# Mutating a nanobody against a hydrolase

The target is a hydrolase: MIYCFDIDGTICTLTFNSSYEKAQPFPEMLKKINSLYDEGHRIIFFTARGCTSGIDHTDLTLRQLEEWGVKYHELIMNRKPHYDLLVDDKAINVEDFKRATGLK

The starting nanobody, numbered sequentially along its chain: QVQLQESGGGLEQPGGSLRLSCATSGVFFTIEAQGWYRQAPGKQRELVATFYSSGPIRYADFVEGRFTISRDNAKNTVYLQMNGLRPEDTAVYYCHAVLSDSGSDILRQYWGQGTQVTVSS

Computed backbone of the complex, before any changes:
């Protein structure tokens, strides 16, 4: 399958005032994503970092993904609109994904 | 098609030096990050050194100032100068790049085939 994951609030903590440097990873989620990668699934990260502010967070985001040891094929920066709620036929909430995959 | 080709590995004595090279072939890309990873037998692949397009360079703690990453943009080539080699540096060294198509916000990872570095004990 092809999986598309958000970053903030999904694989790491949300941060106050877009202080993304302070984000802390969710180890169980990262292990699951790496398991999916090793099983041959395609992993995409799609982030809204910087889309409202116009600040380019690419280098920080690349460094964090490396430090957290997460495996992925593509990172999409600067294309995700700001929204309050996504309605889509191929979407799952993070909490429902955790329940469906046995994560805490 | 983007390809990364490593060279410069080999056998060396403790305290010796090697220079690894990674040539990037292909057209119409931007380098967002490029560097080196290594994998020793029975271990997970780990970062050695990388640079990011905005200028920062990152080295793993185990490098301890012994290795230097550099680039020649005219040749699309990245180098790892390895000094003070130790037996624990024995590993396959992989070139790694994060590239985007020119004008694209989609970043992809690329890996070389690896070059063996062996430091005798």

All structures here come from a model, and their effects on binding are predicted rather than measured.

## Round 1: E32D + L107I

E32D + L107I leaves predicted binding about the same. In CDR1, E32 only grazes the target's helix at T58, D59 and L62, and the shorter aspartate rests against L62. In CDR3, isoleucine does what leucine did, lying against the target's L75 and sharing a backbone hydrogen bond with it. The starting design remains the parent.

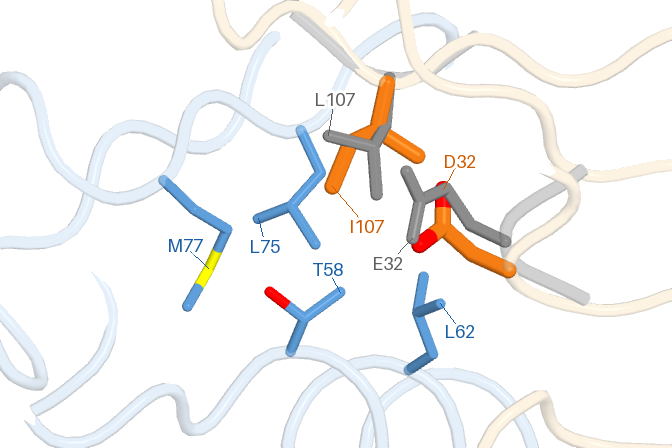
L107I and E32D near the target's T58, L62, L75 and M77, with old side chains gray, new ones orange and target residues blue. Each close-up shows one of several predicted models, with close polar atoms joined by dashes; some don't hold up in repeat predictions, and the text doesn't count them.

## Round 2: S54D + Q109H

S54D + Q109H is a predicted loss. In the parent, S54 in CDR2 hydrogen-bonds to the target's D59, and Q109 in CDR3 to the backbone of the target's Y72. The model cannot place the mutant reliably. An aspartate could repel D59, and histidine may not reproduce glutamine's bond, but either change could be responsible.

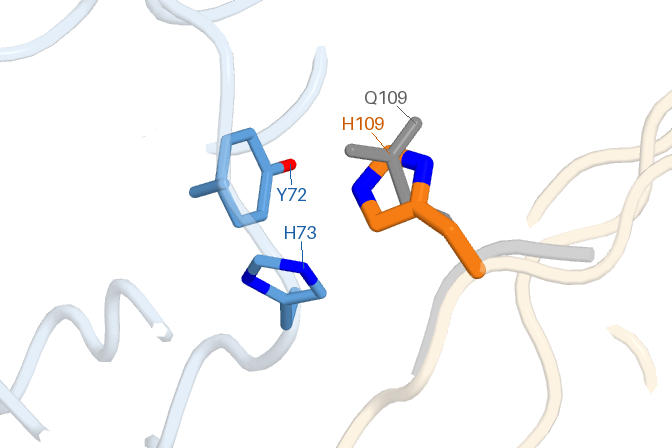
Q109H beside the target's Y72 and H73.

## Round 3: R58Y + R108Y

R58Y + R108Y is predicted to destabilize the complex severely. Both arginines form salt bridges in the parent: R58 in CDR2 with the target's E66 and E67, and R108 with its E74. No dependable binding mode emerges with the tyrosines. Removing positive charge opposite these glutamates is a plausible cause, though the added ring bulk could also matter.

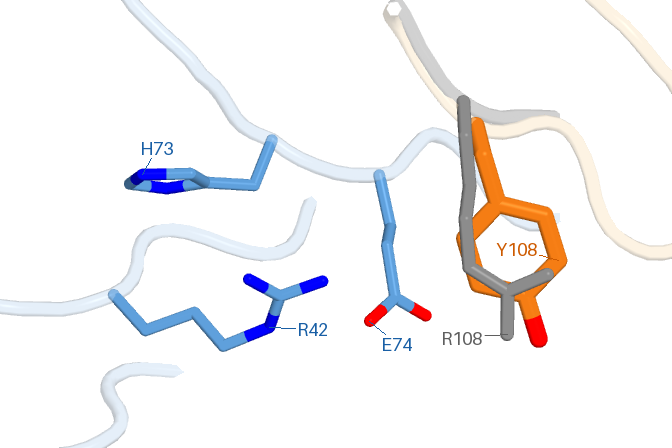
R108Y with the target's R42, H73 and E74.

## Round 4: Y52F + L107I

Y52F + L107I brings a predicted gain and becomes the parent. Without its hydroxyl, the CDR2 ring shifts from the target's D59, L62 and R63 to L62, R63 and E66, while I107 preserves the contacts with L75. The binder's E32 settles against L62 and its P56 against R63, although S54 loses its backbone bond to D59 and R58 its salt bridge to E67.

Phenylalanine may better suit the helix's leucine and the hydrocarbon stems of its neighbors. Round 1 hints that L107I contributes little, but neither mutation is tested alone.

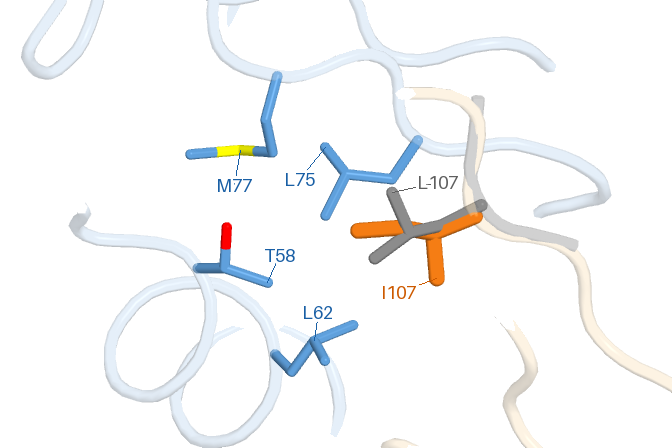
L107I among the target's T58, L62, L75 and M77.

## Round 5: I107T

By the model, I107T is far less likely to bind. Isoleucine sits against L75 on the target's strand, where the two backbones hydrogen-bond, and threonine yields no convincing arrangement. Both side chains branch at the beta carbon, so the smaller size and polar hydroxyl are the likely problems on this hydrophobic patch.

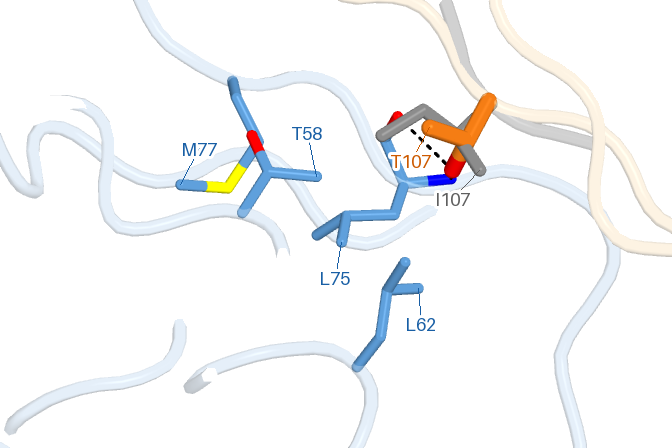
I107T with the target's T58, L62, L75 and M77.

## Round 6: D105E

D105E makes no appreciable difference to predicted binding. D105 in CDR3 lies along the target's M77, N78 and R79, with a backbone bond to M77 and a salt bridge to R79. Glutamate retains only the salt bridge, which suggests the other contacts are dispensable. The parent keeps D105.

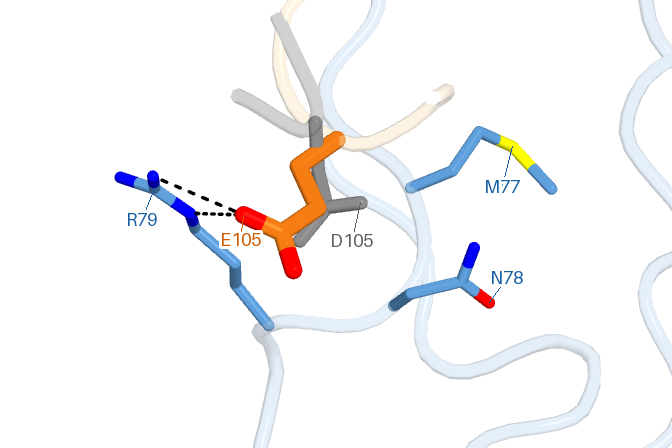
D105E next to the target's M77, N78 and R79.

## Round 7: F52M + P56A

F52M + P56A is predicted to destabilize the complex. Where F52 covers the target's L62, R63 and E66, methionine merely brushes D59 and L62. Alanine, meanwhile, gives up proline's contact with R63. The two rigid rings probably give CDR2 a better surface to press against the helix, though their contributions cannot be separated here.

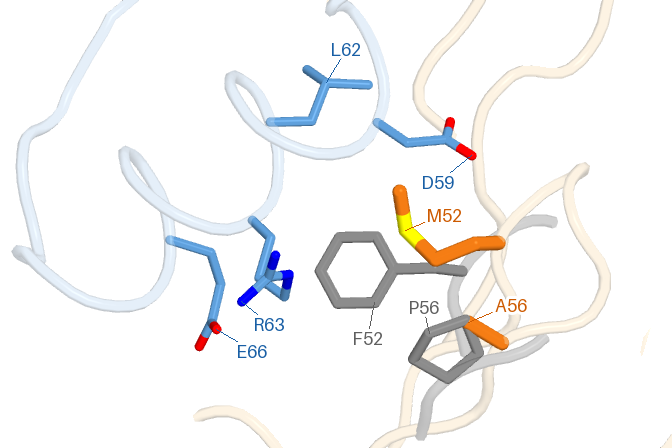
F52M and P56A facing the target's D59, L62, R63 and E66.

## Round 8: I106V + R108Q

The model rates I106V + R108Q as less likely to bind. Both CDR3 positions meet the target's E74. Valine hardly reaches it, and glutamine replaces the salt bridge with a hydrogen bond. Elsewhere, the binder's E32 approaches the like-charged D59 of the target, and P56 leaves R63. A looser, less charge-matched hold on E74 could explain the loss.

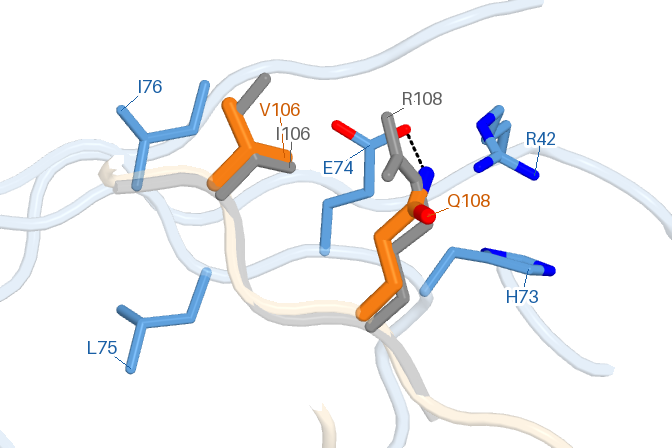
R108Q and I106V with the target's R42, H73, E74, L75 and I76.

## Round 9: I107M

I107M produces a predicted loss. Methionine keeps the backbone bond and side-chain contact with the target's L75 and also reaches T58 and M77. However, the binder's E32, F52 and P56 lose their contacts with L62, E66 and R63, respectively. The longer side chain may nudge the nanobody off the helix, costing more than its extra reach earns.

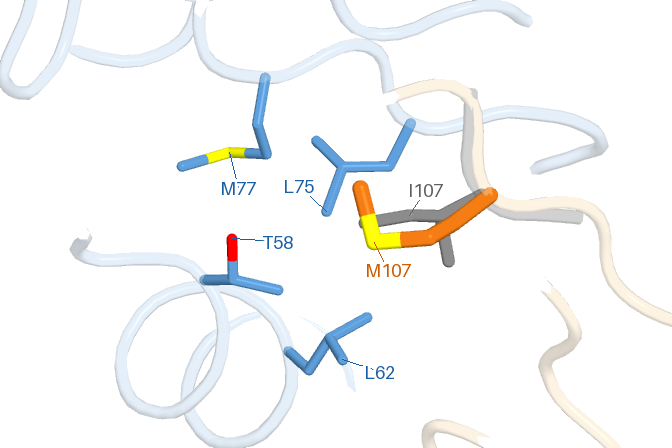
I107M amid the target's T58, L62, L75 and M77.

## Round 10: D105W

With D105W, predicted binding is essentially unchanged. Tryptophan keeps the backbone bond to the target's M77 and leans on R79, but cannot form aspartate's salt bridge. The position apparently has room for a large ring and no strict need for charge. The mutation is not carried forward.

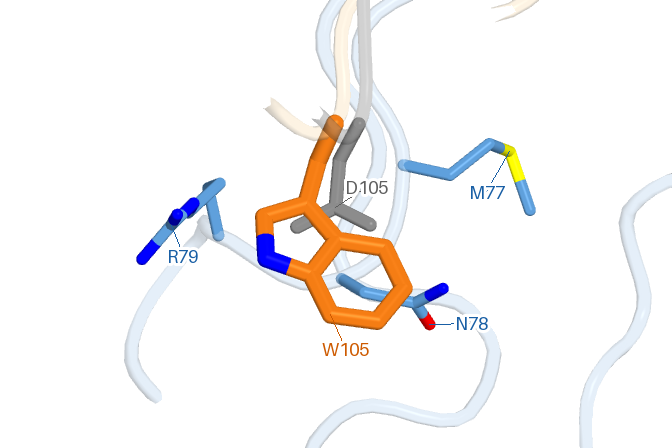
D105W alongside the target's M77, N78 and R79.

## Round 11: F52H + I107V

F52H + I107V makes binding less likely, by the model. Histidine still touches the target's R63 and adds a hydrogen bond to E66, but loses phenylalanine's contact with L62. Valine retains the interactions with L75 and picks up L62. Both mutations reduce hydrophobic surface, which may outweigh the new contacts, but neither can be singled out.

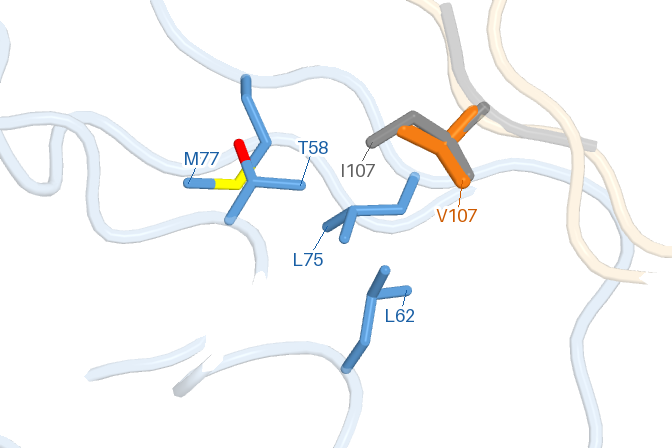
I107V near the target's T58, L62, L75 and M77.

## Round 12: D105S

D105S is neither a predicted gain nor a loss. Serine gives up the salt bridge but still touches the target's R79, keeps the backbone bond to M77 and adds a side-chain bond to that same backbone. Acidic, aromatic and small polar residues all fare alike here, so this side chain seems to matter little. D105 stays.

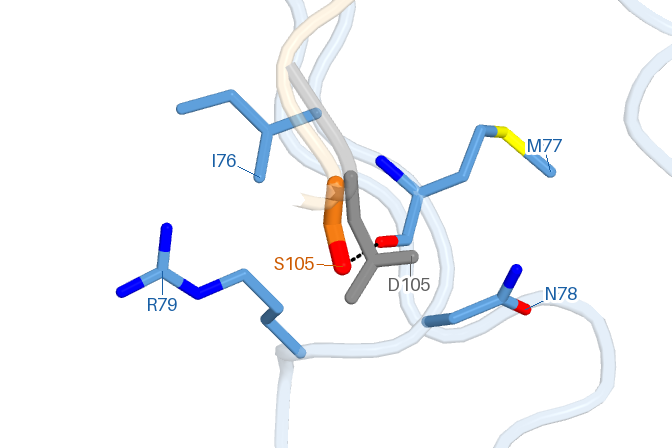
D105S with the target's I76, M77, N78 and R79.

## Round 13: R58N + G103A

R58N + G103A is predicted to stabilize the complex and becomes the new parent. Asparagine trades arginine's salt bridge to the target's E66 for a hydrogen bond, and the binder's T50 now also touches and hydrogen-bonds to E66. In CDR3, G103 only skims the target's R79, A103 has no lasting contact, and D105 lets go of M77.

Compact hydrogen-bond donors may fit around E66 better than a long arginine, although alanine could also help by stiffening the loop. Either way, position 58 does not appear to need a positive charge.

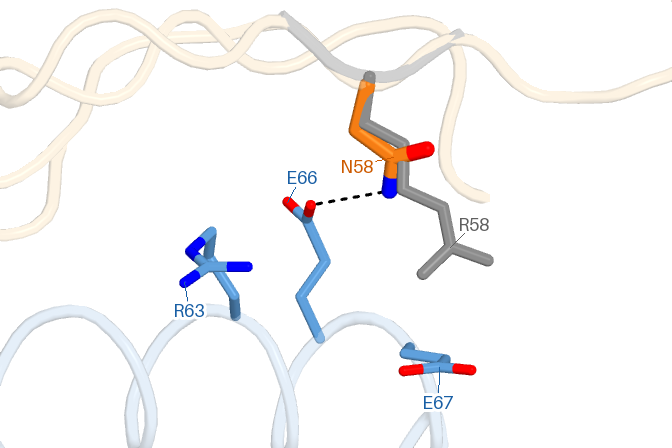
R58N by the target's R63, E66 and E67.

## Round 14: S54G + R108Y

S54G + R108Y leads to a large predicted loss, with no trustworthy placement of the nanobody. Glycine removes the hydroxyl available to bond with the target's D59, and tyrosine removes the charge that pairs with E74. R108Y also features in round 3's large loss, which casts suspicion on it, but both times it has a companion mutation.

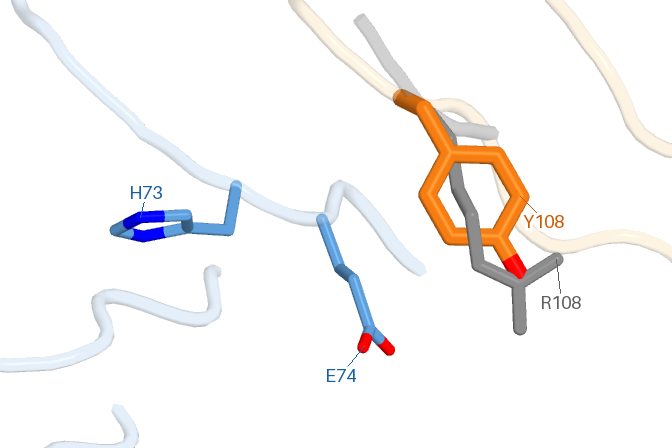
R108Y opposite the target's H73 and E74.

## Round 15: E32G + N58Q

E32G + N58Q is predicted to destabilize the complex sharply. In the parent, E32 rests on the target's L62 and N58 hydrogen-bonds to E66. The model finds no reliable fit for the mutant. Glycine may loosen CDR1, or glutamine's extra carbon may misplace the amide, and this round cannot distinguish the two.

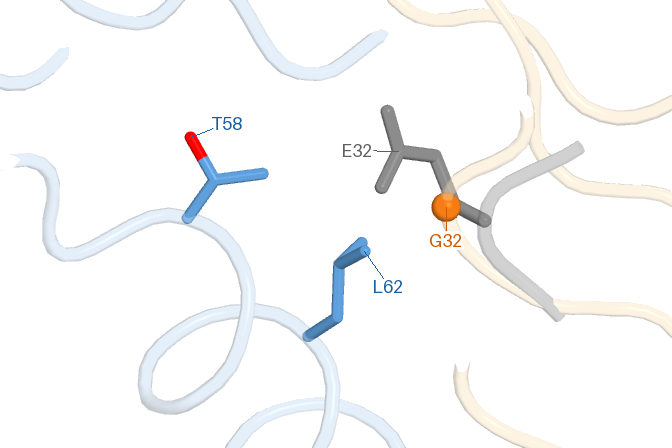
E32G near the target's T58 and L62.

## Round 16: R108L

R108L is a predicted loss. Leucine still lies against the target's E74 but cannot form arginine's salt bridge. This isolated change suggests that the charge matters beyond simple contact, in keeping with the losses in rounds where glutamine or tyrosine occupies the position.

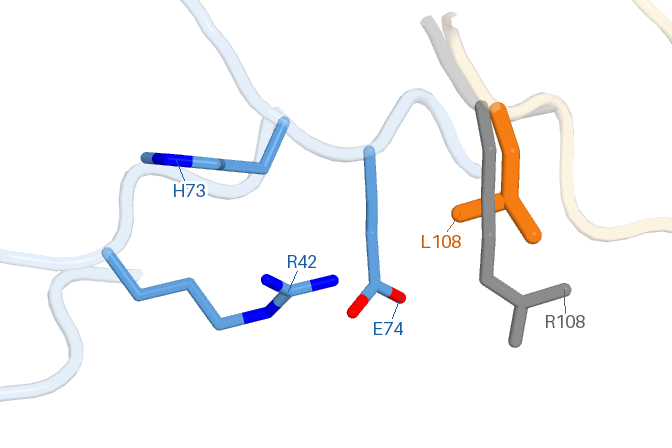
R108L with the target's R42, H73 and E74.

## Round 17: S100R

S100R delivers a predicted gain and is carried forward. Serine at this CDR3 position has no consistent contact with the target, whereas arginine reaches the helix and hydrogen-bonds to T58. Its length probably lets an unused position add an anchor, and its charge may suit a region that includes the target's D56 and D59.

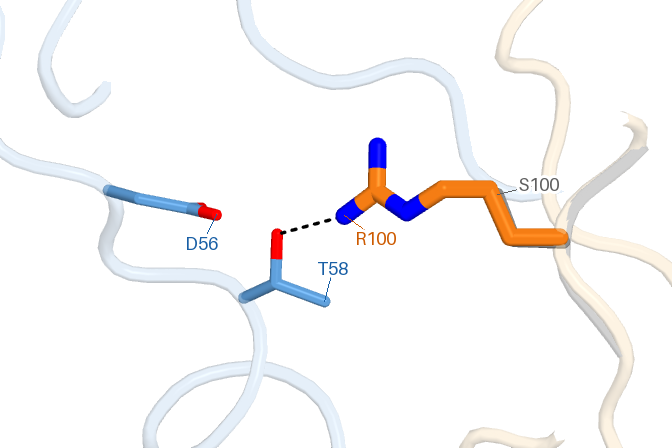
S100R beside the target's D56 and T58.

## The final design

The best design carries Y52F + R58N + S100R + G103A + L107I. By the model, it is far more likely to bind than the starting nanobody, and its interface is predicted with confidence.

Its sequence: QVQLQESGGGLEQPGGSLRLSCATSGVFFTIEAQGWYRQAPGKQRELVATFFSSGPINYADFVEGRFTISRDNAKNTVYLQMNGLRPEDTAVYYCHAVLRDSASDIIRQYWGQGTQVTVSS

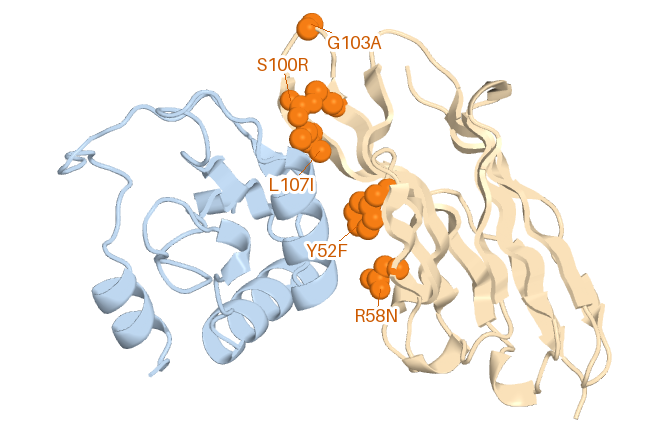
The whole final complex, with the target pale blue, the binder pale orange and side chains that differ from the start as orange spheres.

## What this target wants

The predictions favor a binder that holds both the target's helix from T58 to E66 and the strand around E74 and L75.

On the helix, the favored design sets a nonpolar aromatic ring at binder position 52 against L62, R63 and E66, supported by E32, L47, P56 and V98. Hydrogen-bond donors surround it: T50 and N58 for the target's E66, S54 for D59, and the long R100 for T58. Much of this evidence comes from paired mutations, so individual roles are less certain.

Along the strand, the predictions favor a branched hydrophobe at binder position 107, isoleucine or leucine, with its backbone bonded to the target's L75. They also favor arginine at 108 to pair with E74, while I106 and Q109 extend the contact to the target's I76, H73 and Y72. Binder position 105 is permissive despite its salt bridge to R79.

The clearest things to avoid are a small polar residue or a long methionine at 107, and loss of the positive charge at 108. Pairs that replace F52 or S54 also fare poorly in the model, as do those that put tyrosine or glutamine at 58.